User: The target is a DUF7344 domain-containing protein from Natrarchaeobius.

Target sequence: MNDRSVSVSELREADLDHSVEELLRLFSDPSVRATIRWLYERPDTTIDELASVIVAEQAADEATIATESEYERERIRLHHVVLPRLDDHDMITYEYDSGTVTETDIHEAIRSFLGVDTDERPS

Starting minibinder: SRRRRELRRARRHLRILLYQVQELFRVLGRQEEGGPAYREILAFAREVLEEVREAYERVVALER

The predicted pose of the binder on its target:
């Protein structure tokens, strides 16, 4: 019934494939995934809280006792790498001076891909 | 001062350990009770809880 001609939506799907590749690269970073997961429950947080939570989660996963040195390293990495990348993708707003981190608009598809919205959020 | 810096570090470490316990119990809640993963995670959580107790006592000692 309908013609299979190329549409603007299909051209955007080709761009989406490229965008999906960039998102997969972004989500290969465990700190990126942990940040998105934390923001699902706490959409307003700080870099200090994120660094603490990420180190605690990593130590729990590795069955090691978390240390302050790991916190300091993670905070530096969040400041220079992780949070700027998420800000550049418009997923968060990172206020460098105050250290505040606010979830902006994380697409439902991203949350589903990371398994964040699987009945763990109250609603 | 050195003492004030030590206190800040001790309080931060205590906070991180508390997050670690919380994460361990979150993971534990997803495990089948009585399974080998459940027992291993629970045993480690008890180790971290002991570290929490020691970190708390260090904070209290520095506050005096």
């Amino acid at each position: 019934m309908n013609d299979r001609s190329v549409s603007v939506s299909e051209l955007r799907e080709a761009d989406l494939d490229h965008s999906v590749e960039e998102l997969l690269r972004l989500f290969s970073d465990p700190s990126v995934r942990a940040t998105i997961r934390w923001l699902y429950e706490r959409p307003d947080t700080t870099i200090d809280e994120l660094a603490s939570v990420i180190v605690a989660e990593q130590a729990a996963d590795e069955a090691t006792i978390a240390t302050e040195s790991e916190y300091e390293r993670e905070r530096i990495r969040l400041h220079h790498v992780v949070l700027p990348r998420l800000d550049d993708h418009d997923m968060i707003t990172y206020e460098y001076d105050s250290g505040t981190v606010t979830e902006t608009d994380i697409h439902e598809a991203i949350r589903s891909f990371l398994g964040v919205d699987t009945d763990e959020r109250p609603s | 001062s050195r003492r004030r810096r030590e206190l800040r570090r001790a309080r931060r470490h205590l906070r991180i350990l508390l997050y670690q316990v919380q994460e361990l119990f979150r993971v534990l809640g997803r495990q089948e009770e009585g399974g080998p993963a459940y027992r291993e995670i629970l045993a480690f959580a008890r180790e971290v809880l002991e570290e929490v107790r020691e970190a708390y006592e260090r904070v209290v000692a520095l506050e005096r």

All structures and binding effects here are computed, not measured, and may be mistaken.

The first trial mutates the binder's Tyr19 to Gln, Arg30 to His and Glu51 to Asp. On the target, Tyr19 hydrogen-bonds to Glu49 and rests against Ser52 and Val53, Arg30 grazes Glu120, and Glu51 contacts Ile65. Is the variant affinity-enhancing, affinity-reducing or neutral?

Model: Strongly affinity-reducing, by prediction, with no reliable docking. Losing the aromatic ring may matter, but the mutations cannot be separated. The start remains the incumbent, the best design so far.

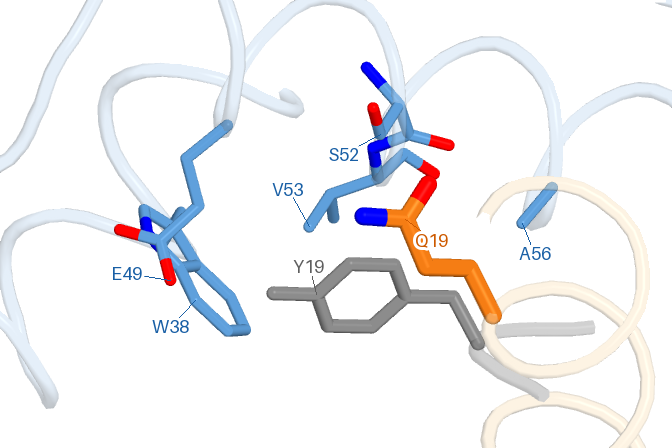
Binder Tyr19 to Gln, overlaid on the earlier pose near target Glu49, Ser52 and Val53, with the old side chain gray, the new orange and the target blue. Each close-up shows one of several predicted models, with close polar atoms joined by dashes; the text goes by what most predictions agree on, which may be fewer bonds.

User: Would binder Arg30 to Pro, at that glancing contact with target Glu120, disrupt binding?

Model: Yes, severe disruption is predicted, leaving no dependable pose. Proline lacks a backbone NH and probably distorts the end of the first helix.

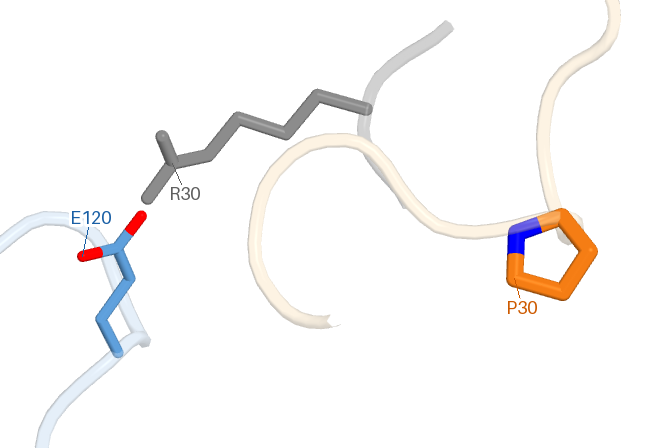
Arg30 to Pro, overlaid near target Glu120.

User: Rate binder Arg9 to Glu, Gln20 to Tyr and Glu51 to Asp. Arg9 salt-bridges target Glu68, and Glu51 contacts target Ile65. Gln20 lies over the target's Ala56, Ala59 and Ala60, hydrogen-bonding to its backbone at Thr64 and Ala66.

Model: Very harmful, most likely; no convincing complex emerges. Glu9 would face another acid, and tyrosine may be too bulky to replace Gln20's snug amide, though neither is isolated here.

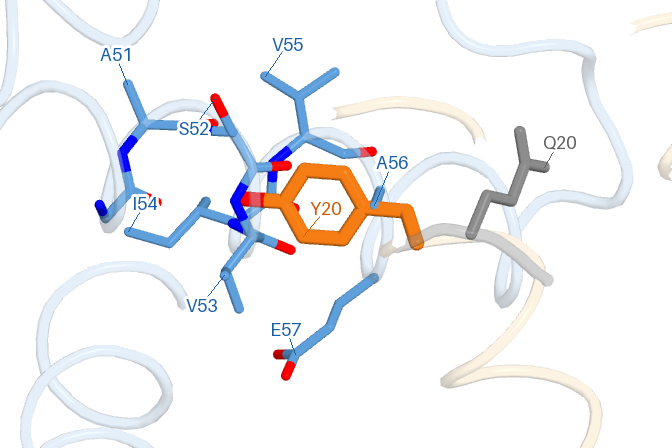
Gln20 to Tyr, overlaid near target Val53, Ala56 and Glu57.

User: What happens to affinity with binder Arg9 to Lys, Arg12 to Phe and Glu51 to Val? Both arginines pair with target Glu68, Arg12 also touches target Tyr71, and Glu51 meets target Ile65.

Model: Predicted affinity falls sharply, and the binder's placement is uncertain. Lysine keeps its charge, but phenylalanine cannot form a salt bridge, which may contribute.

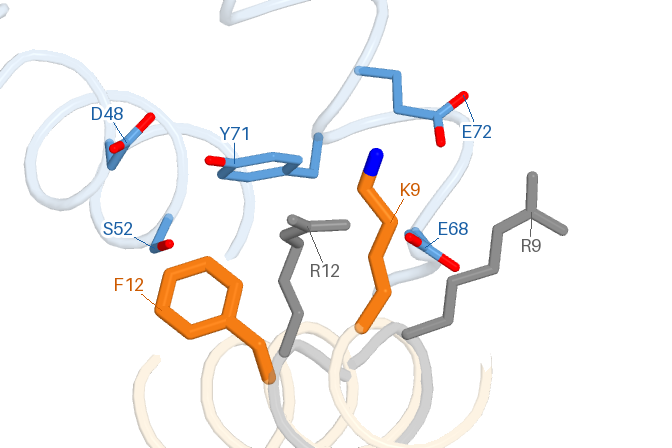
Arg12 to Phe and Arg9 to Lys, overlaid near target Glu68, Tyr71 and Glu72.

User: Do binder Arg9 to Met, Ile16 to Val and Leu17 to Glu strengthen binding? On the target, Arg9 pairs with Glu68, Ile16 nestles against Ser52, Ala56 and Tyr71, and Leu17 brushes Ile65 and Ala66.

Model: No, modelled binding gets much weaker, without a trustworthy pose. The set removes a positive charge, shortens a hydrophobic contact and puts an acid near nonpolar residues; any could hurt.

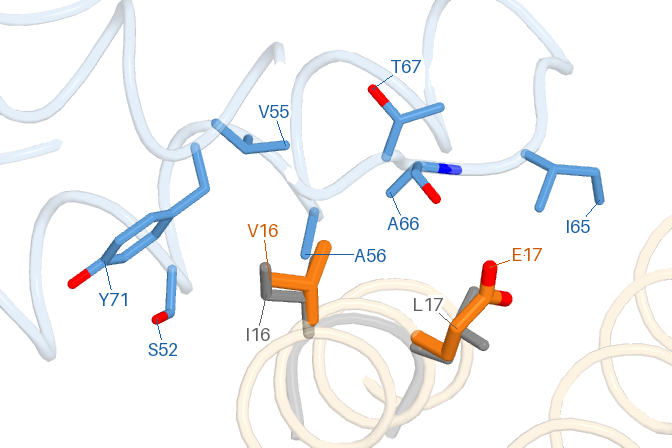
Ile16 to Val and Leu17 to Glu, overlaid near target Ser52, Ile65 and Tyr71.

User: How does binder Val27 to Met alter the interaction? This first-helix valine has no consistent target contact.

Model: The predicted interaction is enhanced. Met27 reaches target Ala60, so its longer, flexible side chain probably extends the hydrophobic contact. This variant becomes the incumbent.

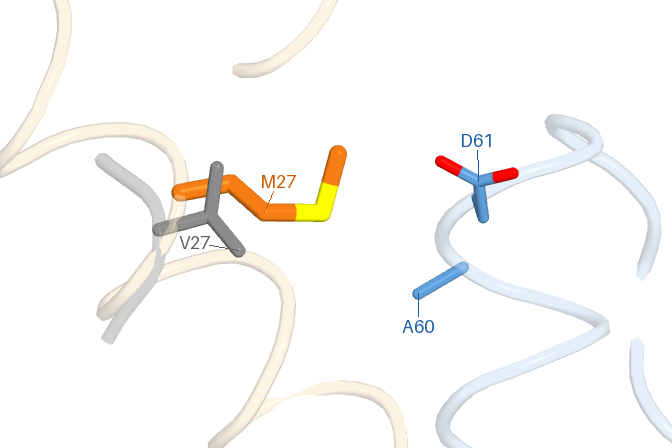
Val27 to Met, beside target Ala60 and Asp61.

User: Classify binder Glu32 to Pro, Leu42 to Asp and Phe44 to His. Loop residue Glu32 and second-helix Leu42 make no lasting target contact, while Phe44 covers the target's loop at Ala63, Thr64 and Ile65.

Model: Strongly affinity-reducing in the prediction, with no credible docking. Histidine offers less hydrophobic surface, and the other mutations might disturb the binder's fold.

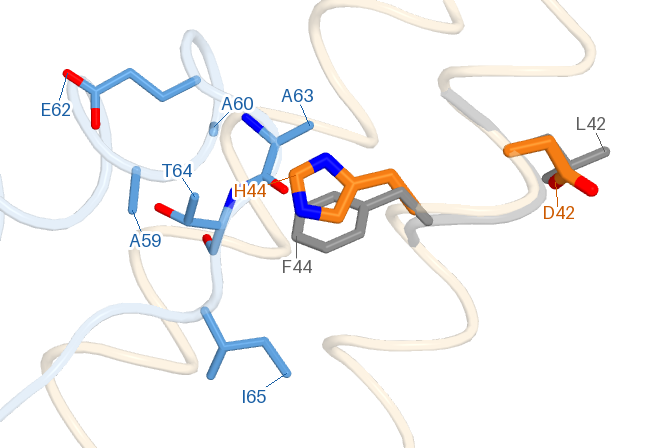
Phe44 to His and Leu42 to Asp, overlaid near target Ala63, Thr64 and Ile65.

User: Would binder Phe44 to His alone, against that same target loop, disrupt binding?

Model: Yes, predicted binding is badly disrupted, again without a settled pose. In this background, the smaller, polar ring apparently cannot replace phenylalanine. That could suffice to explain the previous trial.

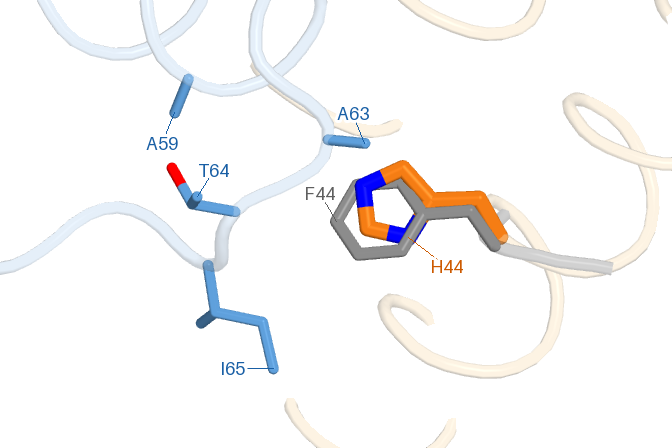
Phe44 to His, overlaid near target Ala63, Thr64 and Ile65.

User: Rate binder Arg9 to Glu alone. In the incumbent, Arg9 leans against target Glu68.

Model: Harmful, most likely. Glu9 sits near the target's Glu68 and Glu72, and repulsion between like charges is the probable cause.

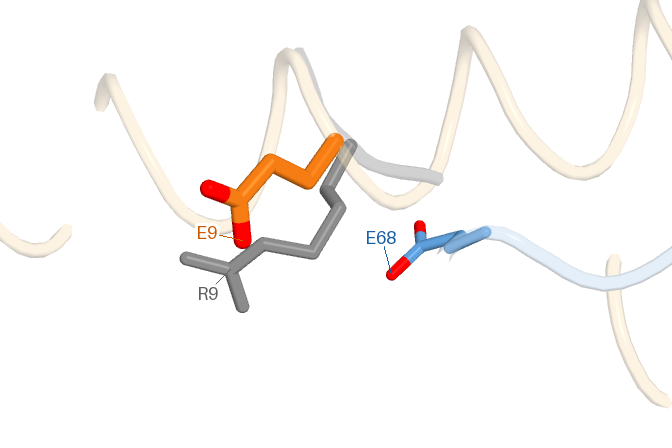
Arg9 to Glu, beside target Glu68.

User: What happens to affinity with binder Ile16 to Leu, Leu17 to Lys and Met27 to Lys? On the target, Ile16 contacts Ser52 and Tyr71, Leu17 skims Ile65 and Ala66, and Met27 touches Ala60.

Model: Computed affinity drops steeply, and no pose is dependable. Although the target is acidic, these lysines would face nonpolar spots, and leucine may fit differently from isoleucine.

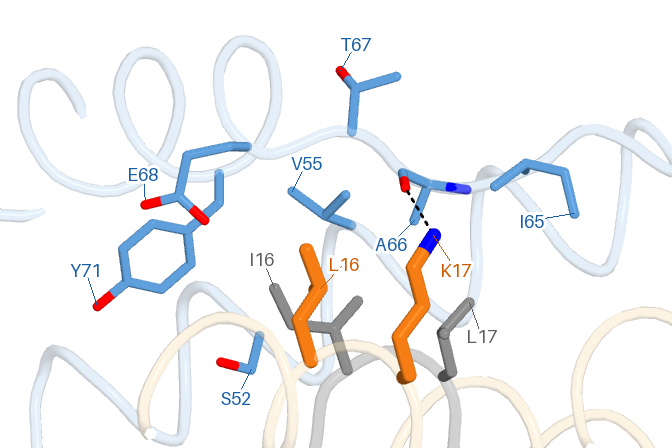
Ile16 to Leu and Leu17 to Lys, near target Ser52, Ile65 and Tyr71.

User: Do binder Glu40 to Ala, Leu42 to Glu and Phe44 to Leu strengthen binding? Of these, only Phe44 steadily touches the target, from Ala63 to Ile65.

Model: No, predicted binding gets weaker. Leu44 keeps only target Ala63, Ala40 and Glu42 stay off the interface, and binder Arg12 loses its salt bridge to target Glu68. Thinner coverage of the loop may be partly responsible.

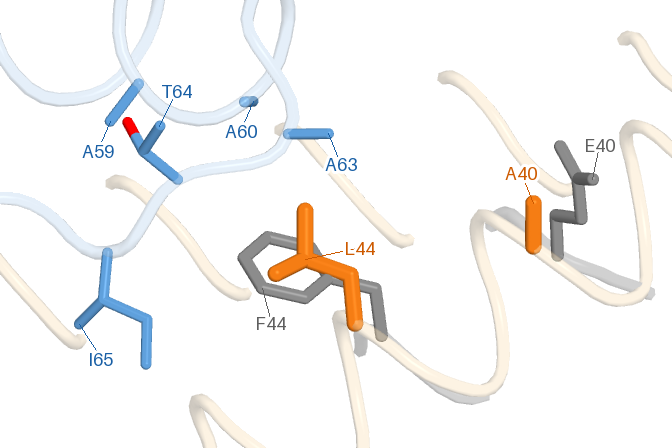
Phe44 to Leu and Glu40 to Ala, with target Ala63, Thr64 and Ile65.

User: How does binder Gln31 to Glu alter the interaction? Gln31 lies in the loop, without regular target contact.

Model: It leaves the predicted interaction essentially unaltered. Glu31 also stays clear of the target. Binder Arg12 gains a salt bridge to target Glu72 without evident benefit, and the incumbent stays.

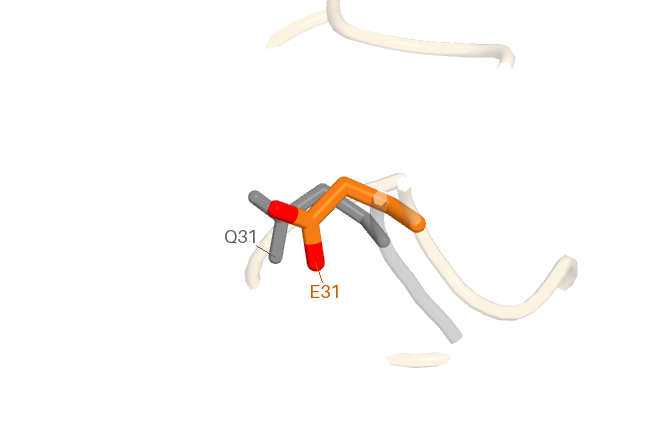
Gln31 to Glu, with no target residue close enough to draw.

User: Classify binder Arg12 to Ser, Tyr19 to Gln and Phe44 to Met. On the target, Arg12 engages Glu68 and Tyr71, Tyr19 meets Glu49, Ser52 and Val53, and Phe44 covers Ala63 to Ile65.

Model: Heavily affinity-reducing, as modelled, with no reliable complex. A salt-bridging arginine and two aromatic rings disappear together, so the loss cannot be assigned to one.

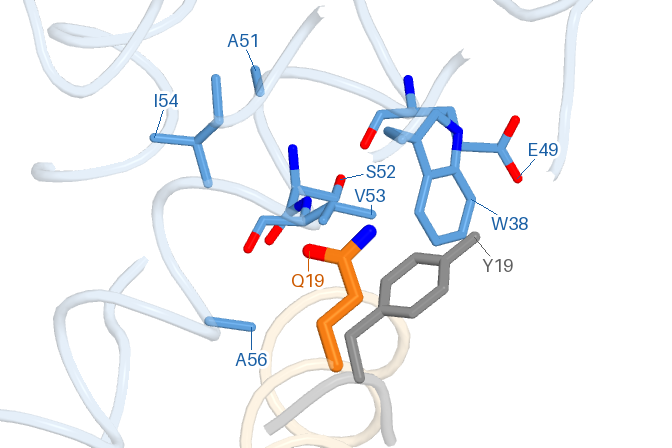
Tyr19 to Gln, overlaid near target Trp38, Glu49 and Val53.

User: Would binder Glu23 to Leu, Phe44 to His and Val48 to Met disrupt binding? Glu23 contacts target Ala60 and the like-charged Glu57. Phe44 covers the target loop, whose Ile65 Val48 only grazes.

Model: Yes, a large loss is predicted. On the target, Leu23 contacts Ala56 and Glu57, Met48 reaches Ile65, and His44 touches Ala63 and Thr64, hydrogen-bonding to the latter's backbone. These reasonable-looking contacts do not explain the drop.

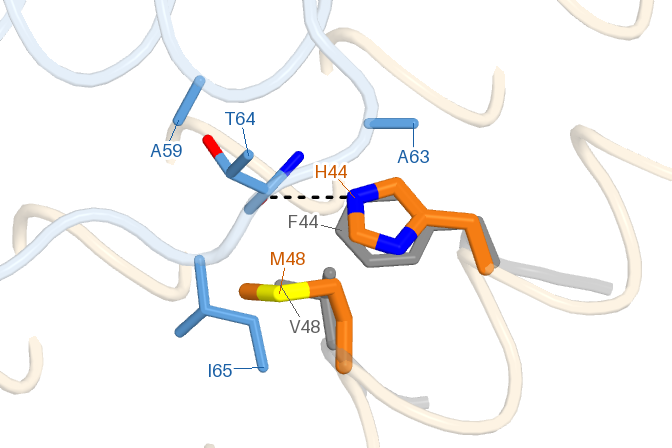
Phe44 to His and Val48 to Met, beside target Ala63, Thr64 and Ile65.

User: Rate binder His13 to Tyr, Glu23 to Ser and Phe44 to His. On the target, His13 hydrogen-bonds to Ala66's backbone, Glu23 lies against Glu57 and Ala60, and Phe44 spans Ala63 to Ile65.

Model: Beneficial, most likely, and this becomes the incumbent. Tyr13 keeps the hydrogen bond and lies against target Thr67 and Glu68. Ser23 only brushes target Glu57 and Ala60, removing the pairing of like charges. His44 contacts target Ala63 and Thr64, bonding to Thr64's backbone. Since His44 alone was unfavorable, its partners may compensate for it or help it settle, but none earns individual credit.

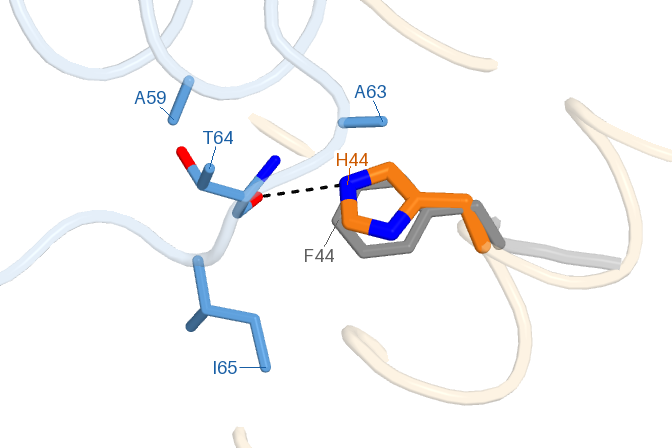
Phe44 to His, beside target Ala63, Thr64 and Ile65.

User: What happens to affinity with binder Ile16 to Asn? Ile16 rests on target Ser52 and Tyr71.

Model: Predicted affinity falls a long way, and docking becomes unreliable. A polar amide probably cannot replace isoleucine's hydrophobic fit against the tyrosine ring.

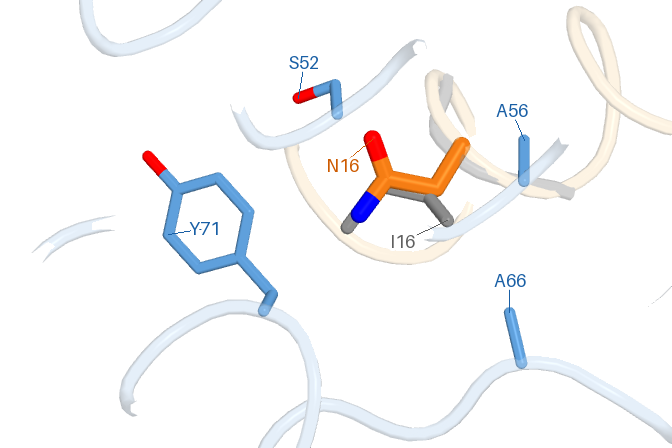
Ile16 to Asn, overlaid near target Ser52, Ala56 and Tyr71.

User: Do binder Pro36 to Glu, Tyr38 to Trp and Arg53 to Glu strengthen binding? All sit in the second helix without steady target contacts.

Model: No, predicted binding stays about the same. The replacements also remain off the interface, which probably explains the tolerance. They are not carried forward.

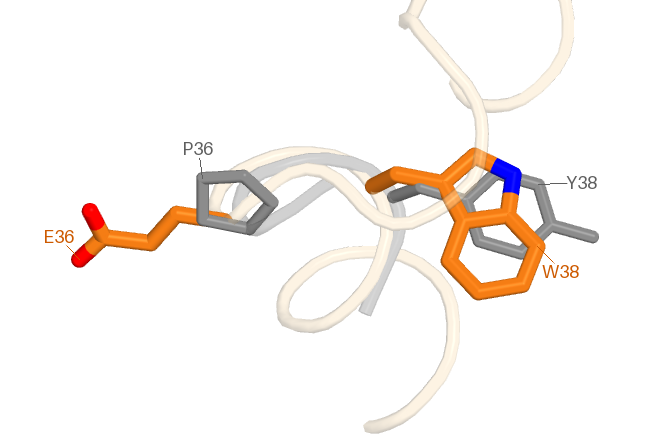
Pro36 to Glu and Tyr38 to Trp, with no target residue near enough to show.

User: How does binder Tyr13 to Glu alter the interaction? Tyr13 bonds to the target's Ala66 backbone and contacts its Thr67 and Glu68.

Model: The predicted interaction is greatly diminished. Glu13 makes only marginal contact with target Glu68. It likely suffers from both lost packing and a negative charge beside that acid.

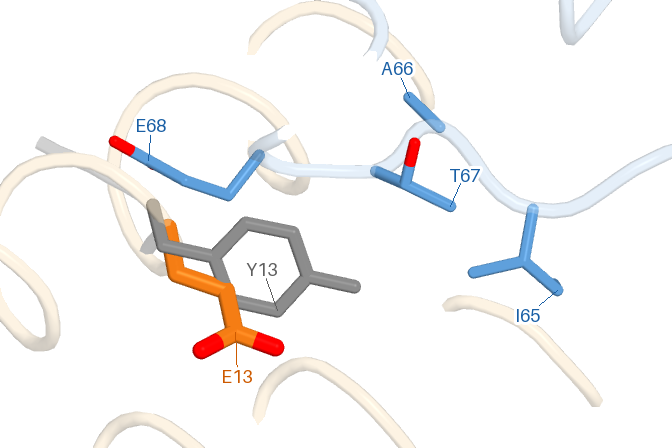
Tyr13 to Glu, beside target Ala66, Thr67 and Glu68.

User: Classify binder Tyr13 to Leu, which replaces those same contacts with target Ala66, Thr67 and Glu68.

Model: Neutral, by prediction, so the incumbent stays. Leu13 loses the hydrogen bond but still rests on target Thr67. This suggests that uncharged bulk matters more here than the bond.

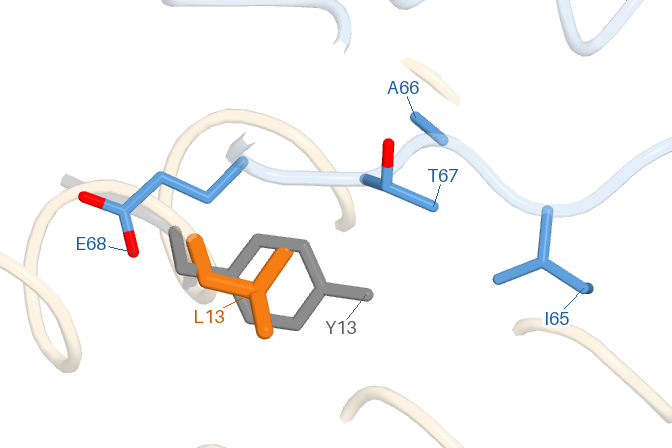
Tyr13 to Leu, beside target Ala66, Thr67 and Glu68.

User: Which design is best overall, and what does this target want?

Model: The best carries His13 to Tyr, Glu23 to Ser, Val27 to Met and Phe44 to His. It is predicted to bind far better than the start, with a confidently modelled interface.

Final sequence: SRRRRELRRARRYLRILLYQVQSLFRMLGRQEEGGPAYREILAHAREVLEEVREAYERVVALER

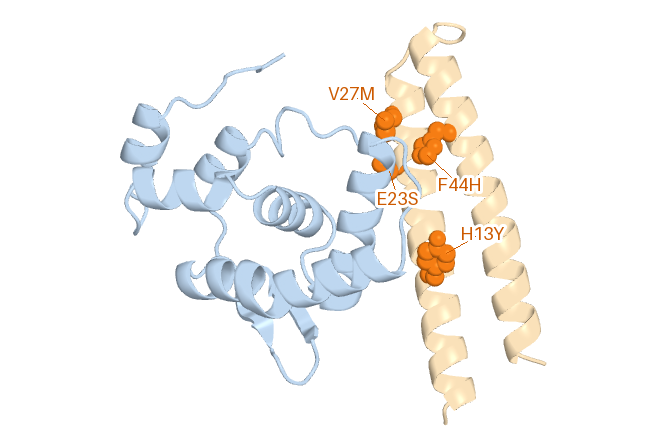
The final complex, with the target pale blue, the binder pale orange and changed side chains as orange spheres.

The predictions favor hydrophobic side chains along the binder's first helix: Ile16 against target Ser52 and Tyr71, tyrosine or leucine at 13 against target Thr67, and Met27 joining Leu24 on target Ala60.

They also favor keeping binder Arg12, now paired with target Glu72, Tyr19, bonded to target Glu49, and Gln20, bonded to the target loop's backbone, though none of these was mutated alone. On the binder's second helix, Glu51 contacts target Ile65, and position 44 appears to want a ring against the loop: phenylalanine, or histidine when accompanied by Tyr13 and small, uncharged Ser23.

The predictions disfavor acids at binder positions 9 and 13 near target Glu68, polar asparagine at 16, and proline at 30 in the first helix.